A nanobody against the ferredoxin subunit of naphthalene 1,2-dioxygenase

The target, from Hyphomicrobiales, had the sequence: MADWVEACAVDDVEEEDVIRFDHGGRTFAVYRSPDDEFFATDGFCTHEKAHLADGLVMDDIIECPKHNGRFNYKTGQAKGAPVCVNLVTYPVKVAAGKVLIQIG

The starting nanobody had the sequence: QVQLVESGGGLVQPGGSLRLSCAASGFTLGTFYTYWVRQAPGKGPEWLSHMYRDSSRKKYTDSVKGRFTISRDNAKNTLYLQMNSLKPDDTAVYYCVAFDVDSDFTKYWGQGTQVTVSS

This is the structural model for those sequences.
């Protein structure tokens, strides 16, 4: 059974930017692409406890704030050394001006 | 032969101002993602500010918001960082970075310029 959880309002995320969302003892990153689409990943970088919401979104890339790790936030793919472990991504939908993510 | 050359660093007293320049050659600055990073002694790099490609939006890390301003002069192919209300904690080597998503995410760094804020 899929749980859809309201993460934020669409206007809570600027275009080409990211915010933190915490739920049930877990943390996530919610992204808005330059093309006005929304995505979600685990909040922590796979290398260390740096939160990706403190990082820099450039096109389809999220750059970790601490260790120069880069990921495609749409797919979770690690985009080269020093990172080699992909991020977990979550399905996202927009309904009634809200961004929902599917956890579980 | 992409090249970024920073200049404008120096010694300044707390509360002072500096303007850093990053002259780009070998590419058109507005076609890459560009931003400023600093590295204080014994610490990892810290991104500070970037300018979105369309130059209508700018983003700053919290520690510099309100004090630093990023700008770009496309005719001179140069990125700037205006630094006001400088604090000793701003002491670092400042780097200009260009990031090309279209070339498998190639990242170019300048050589850095030293900024020292001390009484």
């Amino acid at each position: 059974m899929a749980d859809w959880v309201e993460a934020c309002a669409v206007d809570d995320v600027e275009e080409e930017d990211v915010i933190r969302f915490d739920h049930g003892g877990r943390t996530f990153a919610v992204y808005r692409s330059p093309d006005d689409e929304f995505f979600a990943t685990d909040g922590f970088c796979t290398h260390e406890k740096a939160h990706l919401a403190d990082g820099l979104v450039m096109d389809d890339i999220i750059e970790c704030p601490k260790h120069n790790g880069r990921f495609n936030y749409k797919t979770g793919q690690a985009k080269g050394a020093p990172v080699c472990v992909n991020l977990v991504t979550y399905p996202v939908k927009v309904a009634a001006g809200k961004v929902l993510i599917q956890i579980g | 032969q992409v090249q970024l050359v920073e200049s404008g660093g120096g010694l300044v007293q707390p509360g002072g101002s500096l303007r850093l320049s990053c002259a780009a050659s070998g590419f058109t600055l507005g076609t890459f993602y560009t931003y400023w990073v600093r590295q204080a002694p014994g610490k990892g790099p810290e991104w500070l500010s970037h300018m979105y490609r369309d130059s209508s939006r700018k983003k700053y890390t919290d520690s510099v918001k309100g004090r630093f301003t990023i700008s770009r002069d496309n005719a001179k192919n140069t990125l700037y960082l205006q630094m006001n209300s400088l604090k000793p904690d701003d002491t670092a080597v400042y780097y200009c970075v260009a990031f090309d998503v279209d070339s498998d995410f190639t990242k170019y760094w300048g050589q850095g310029t030293q900024v020292t804020v001390s009484s």

The site lay across strands and loops of the target. Its hydrophobic residues L56, M58 and I61 were accompanied by the acids E14, E15, E16, D17, D59 and E63, by V57 and N68, and by the bases R70 and K79. Residues are numbered sequentially along each chain, without an antibody scheme. Every structure and outcome here was a computer prediction, and none came from an experiment. Each design was compared with the best one so far, called the template, which was at first the starting nanobody.

The replacement Y52S, in the binder's CDR2, was predicted to impair binding. The tyrosine had rested against target E16 and hydrogen-bonded to its backbone. With serine no reliable complex emerged, so new contacts could not be assessed, but a side chain this short probably could not cover the same surface.

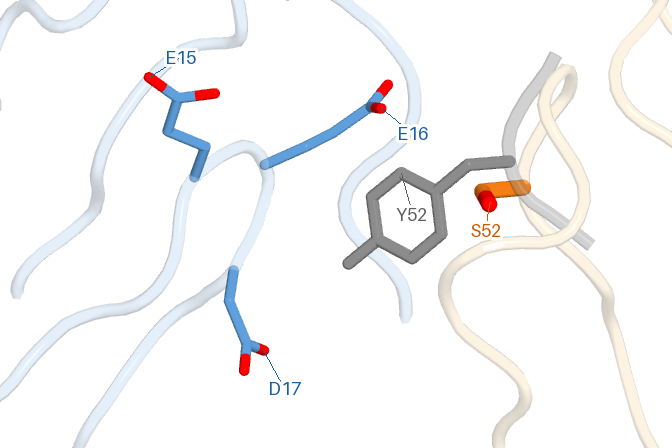
Y52S beside target E15, E16 and D17, with the old side chain in gray, the new one in orange and target residues in blue. In every panel, a dashed line is a polar contact in that particular model; the text goes by what most predictions agree on, which may be fewer bonds.

With Y52F, computed binding stayed about level. Phenylalanine gave up the contacts with target E16 and lay against D17 instead, while binder K107 lost a hydrogen bond to target N68. The hydroxyl thus appeared dispensable when the ring remained. The template was unchanged.

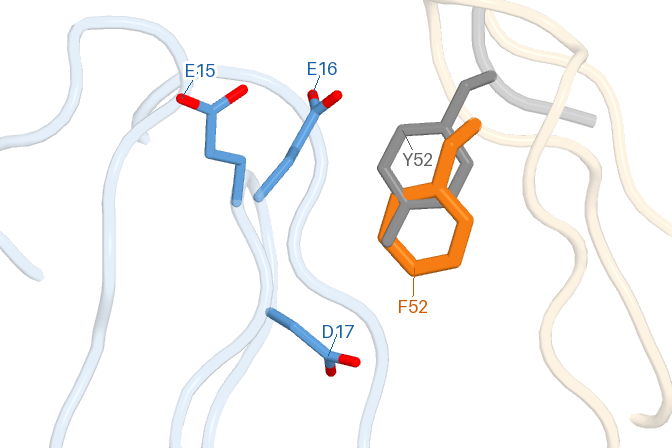
Y52F near target E15, E16 and D17.

A design combining Y33E, Y52A, R53K and K107R was predicted to bind far worse, and its placement on the target was uncertain. Binder Y33, in CDR1, had touched target E16, M58 and D59; binder K107, in CDR3, had paired with target E63; and binder R53 had no lasting contact. Removing the rings at 33 and 52 while bringing an acid toward an acidic surface was a plausible cause, though no replacement could be singled out.

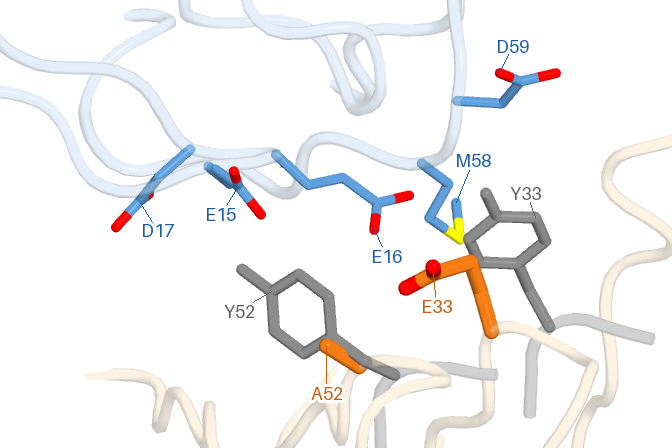
Y33E and Y52A with target E15, E16, D17, M58 and D59.

The modelled interface improved with Y35R in CDR1. Tyrosine had leaned on target L56 and M58 and hydrogen-bonded to E63, whereas arginine formed a salt bridge with that glutamate. Binder H50 and F105 gained contact with target M58, and binder D104 paired with target K79, although Y33, W47 and F99 of the binder lost some contacts. A long, positive side chain seemed a better partner for the acid than a neutral hydroxyl. This design became the template.

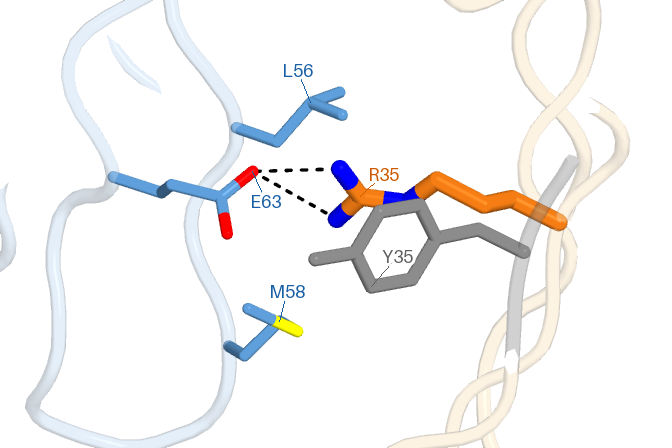
Y35R with target L56, M58 and E63.

F99I, in CDR3, raised computed binding and was carried forward. Both side chains lay against target M58. Elsewhere, binder K59 gained contact with target D17, and the pairing of binder D104 with target K79 disappeared. The smaller, branched isoleucine may have fitted the methionine more comfortably, but the contacts did not clearly explain the gain.

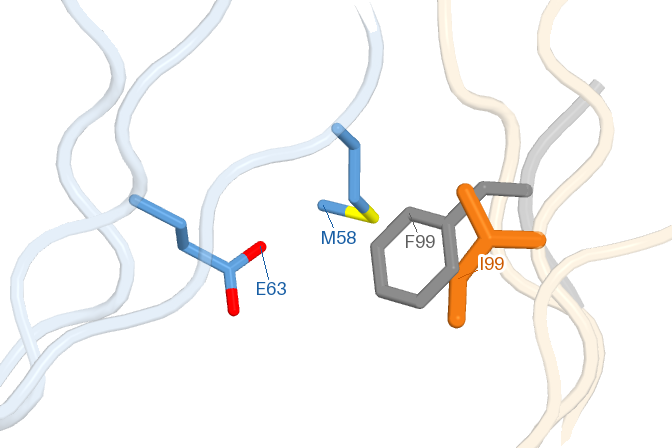
F99I with target M58 and E63.

Computed binding went down with Y33D. Tyrosine had packed against target E16 and M58 and made hydrogen bonds to E16 and the backbone of D59; aspartate only grazed M58. Small gains by the binder's CDR2 did not compensate. The likely cost was the loss of a long polar ring, compounded by a negative charge near the target's acids.

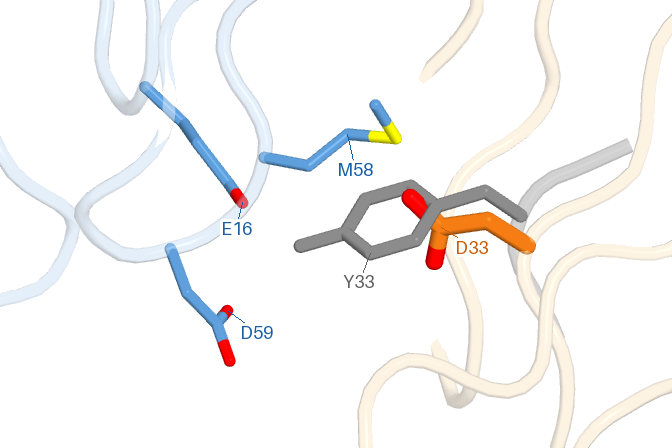
Y33D with target E16, M58 and D59.

Y52H and D54N together were predicted to improve binding, and both entered the template. Histidine kept a ring against target E16 and hydrogen-bonded to that residue's side chain, where tyrosine had reached its backbone. Binder R57 gained a salt bridge with target E15, and binder K59 a hydrogen bond to the backbone of target A53. Binder position 54 made no persistent contact in either form, yet removing its charge could have eased the approach to an acidic target, so the credit could not be divided.

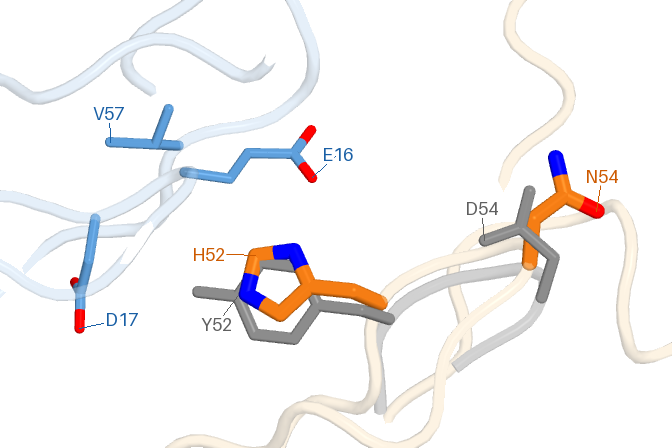
Y52H and D54N near target E16, D17 and V57.

F105V, in CDR3, made little difference to predicted binding and was not retained. Phenylalanine had covered target M58 and I61, while valine lay against R70. Binder V101 moved into contact with M58, which may have offset the missing ring.

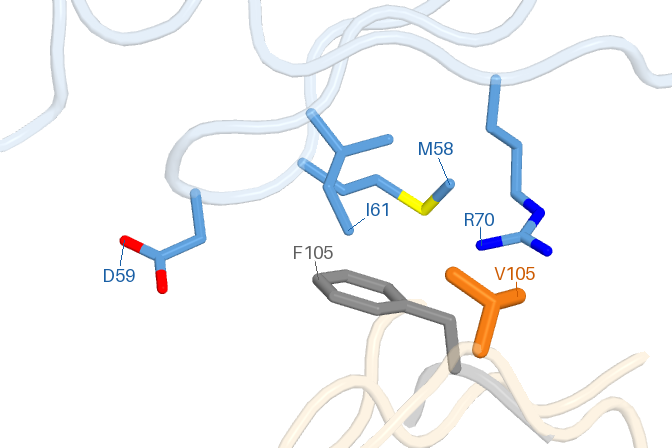
F105V with target M58, D59, I61 and R70.

The modelled interface deteriorated sharply with R35Y, H52K, F105L and K107D, and the binder shifted on the target. Tyrosine at 35 lost the salt bridge to target E63 and scarcely reached it. Aspartate at 107 also left E63, pairing with target R70 instead. Lysine at 52 bonded to the backbone of target E16 and V57, and leucine at 105 kept target I61 but not M58. Binder D62 also came near target D54, a like charge. Leaving E63 without a positive partner may have mattered, but the effects could not be separated.

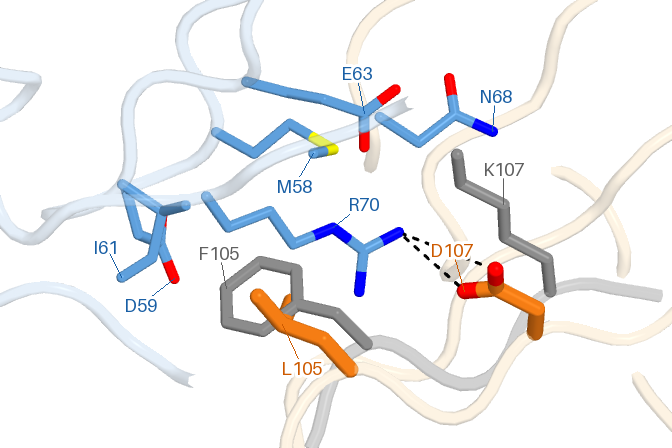
F105L and K107D with target M58, D59, I61, E63, N68 and R70.

R35H alone was predicted to bind far worse. Arginine had lain against target L56 while pairing with E63, and histidine made only glancing contact with either. Binder K59 also lost its contact with target L56. Shorter and mostly uncharged, histidine apparently could not supply the reach and charge that suited this position.

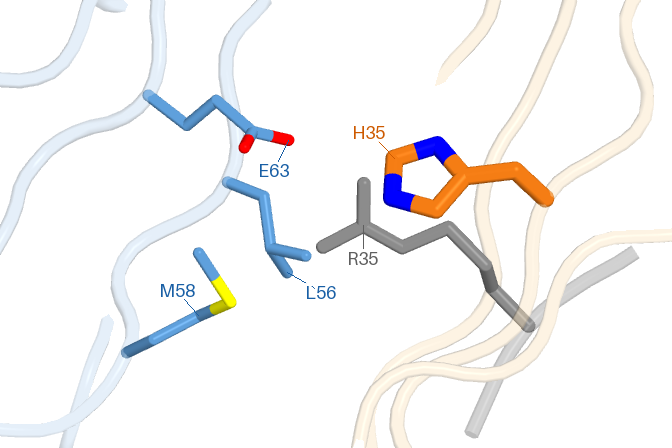
R35H with target L56, M58 and E63.

With Y33V, H52Q, R57K and D104N, computed binding fell steeply. Valine at 33 kept target M58 but lost the tyrosine's hydrogen bonds to E16 and D59. Glutamine at 52 still touched target E16 but bonded to the backbone of V57. Lysine at 57 paired with target E14 in place of E15 and E16, and asparagine at 104 gave up a salt bridge that the template made with target R70. The weakened hold on E16 echoed Y33D, although any of these replacements could have contributed.

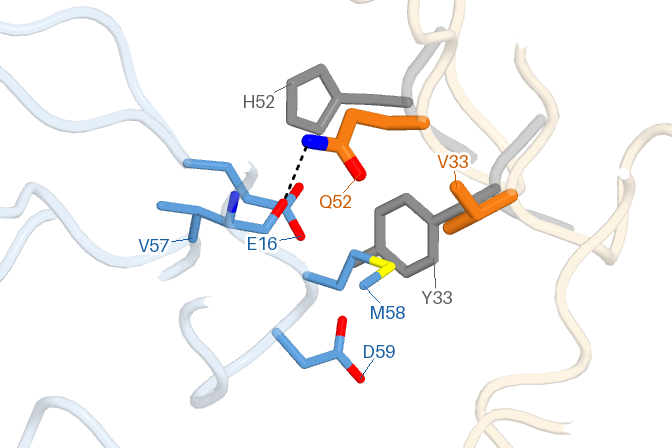
Y33V and H52Q with target E16, V57, M58 and D59.

H50F, in CDR2, was predicted to impair binding. Phenylalanine touched target L56 and M58 just as histidine had, so the contacts offered no explanation. A more hydrophobic ring was not automatically an advantage, even against hydrophobic residues.

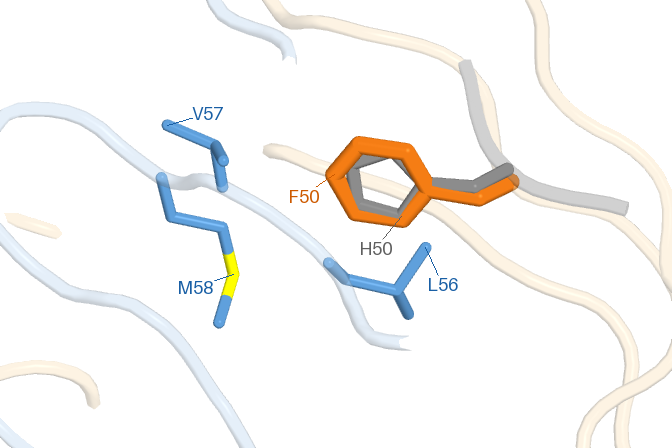
H50F with target L56, V57 and M58.

Computed binding went up with G30N, R57K, F105L and K107D, and this design became the template. Lysine at 57 left target E15 and E16 for salt bridges with E14 and D17. Leucine at 105 lay against target I61, R70 and K79, and aspartate at 107 exchanged target E63 for R70, which binder D104 released. Position 30 had no lasting contact. Binder R53 gained a salt bridge with target D59, although like charges also drew close: binder R35 to target R70, and binder D102 to target D59.

No single replacement could be credited. However, R57K, F105L and K107D had all appeared in designs predicted to be much poorer, which showed how much their company mattered. Here binder R35 still held target E63, perhaps leaving position 107 free to serve R70.

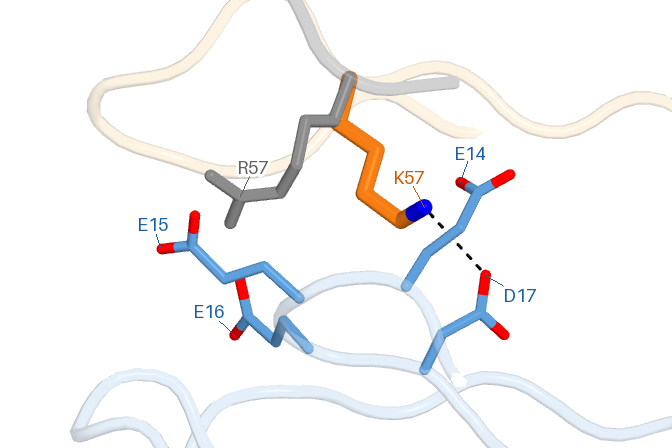
R57K with target E14, E15, E16 and D17.

Predicted binding was essentially unchanged by S56D in CDR2. Neither serine nor aspartate made a persistent contact, so the added charge was probably too far from the target to matter. The template stayed as it was.

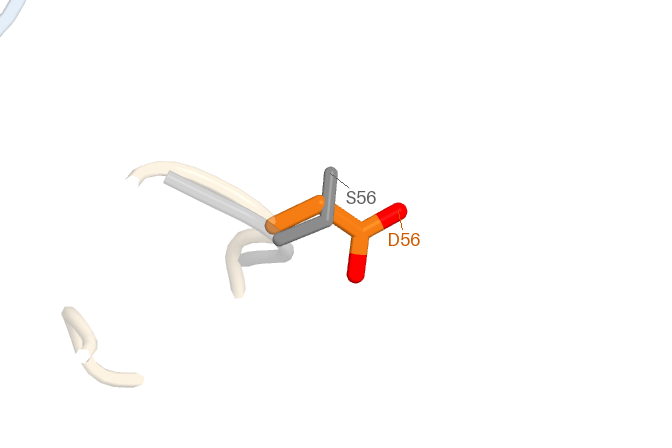
S56D, with no target residue near enough to be shown.

A design with R35Y, H52K, K57R and I99N was predicted to bind much worse. Tyrosine at 35 touched target L56 but lost the salt bridge to E63, and binder D107 now lay close to that acid. Lysine at 52 again bonded to the target backbone at E16 and V57. Arginine at 57 traded salt bridges with target E14 and D17 for contact with E15, and asparagine at 99 set a polar group against target M58. The uncompensated charge of E63 was a reasonable suspect, though not an isolated one.

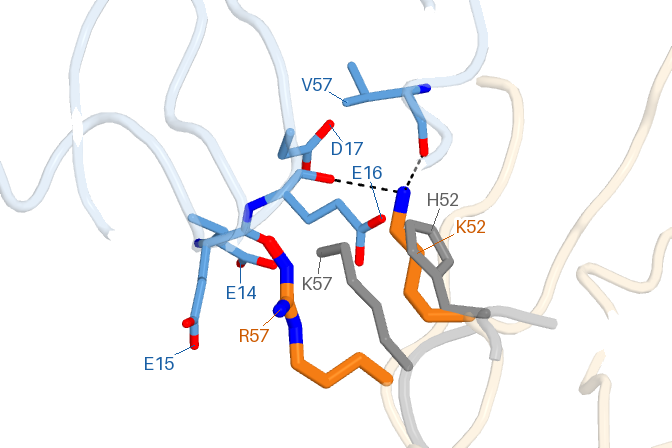
K57R and H52K with target E14, E15, E16, D17 and V57.

R35F, R53N, L105Y and D107E greatly lowered computed binding and left no dependable model of the complex. In the template, binder R35 and R53 had paired with target E63 and D59, while binder L105 and D107 had engaged the region around target R70. Removing both arginines probably spoiled the charge match, but the longer side chains at 105 and 107 might also have fitted poorly.

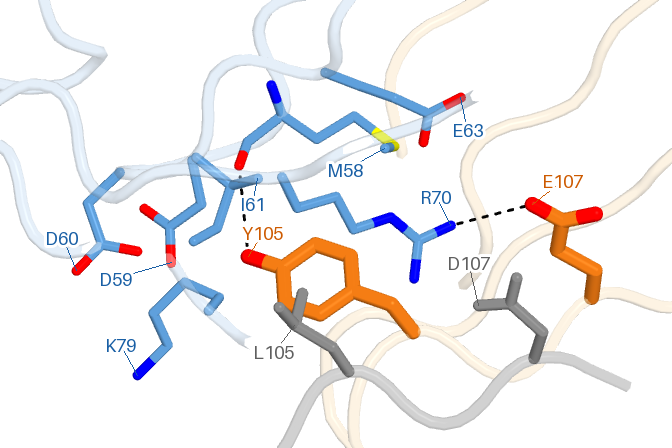
L105Y and D107E with target M58, D59, D60, I61, E63, R70 and K79.

The best design overall carried G30N, Y35R, Y52H, D54N, R57K, F99I, F105L and K107D. It was predicted to bind far better than the starting nanobody, with a confidently modelled interface.

Its sequence was: QVQLVESGGGLVQPGGSLRLSCAASGFTLNTFYTRWVRQAPGKGPEWLSHMHRNSSKKKYTDSVKGRFTISRDNAKNTLYLQMNSLKPDDTAVYYCVAIDVDSDLTDYWGQGTQVTVSS

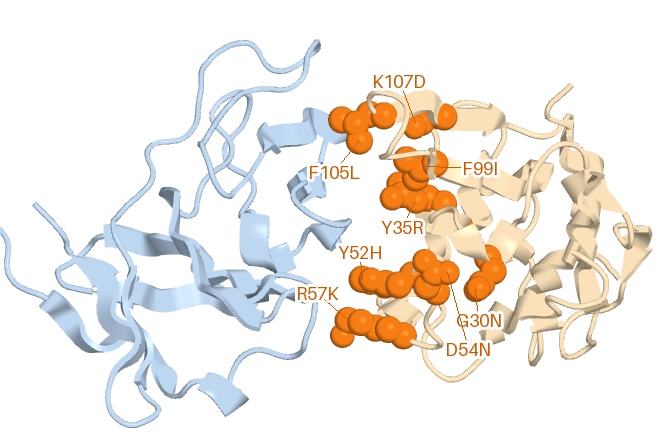
The final complex, with the target in pale blue, the binder in pale orange and side chains that differ from the start as orange spheres.

The predictions favored a binder that covered the target's hydrophobic patch and matched the charges around it. The clearest preferences were arginine at binder position 35, reaching target E63, and tyrosine at 33, spanning target E16, M58 and D59. Position 52 did best with a ring beside E16, histidine in the final design. Target L56 and M58 were well served by binder W47, H50 and I99, and target I61 by binder L105, although position 105 tolerated different hydrophobic side chains. With less direct evidence, the predictions also favored positive binder residues at 53, 57 and 59 facing target D59, E14 and D17, and aspartate at 107 facing target R70, provided arginine remained at 35. They argued against giving up that arginine, putting an acid or a short side chain at 33, shrinking position 52, or exchanging the histidine at 50 for phenylalanine.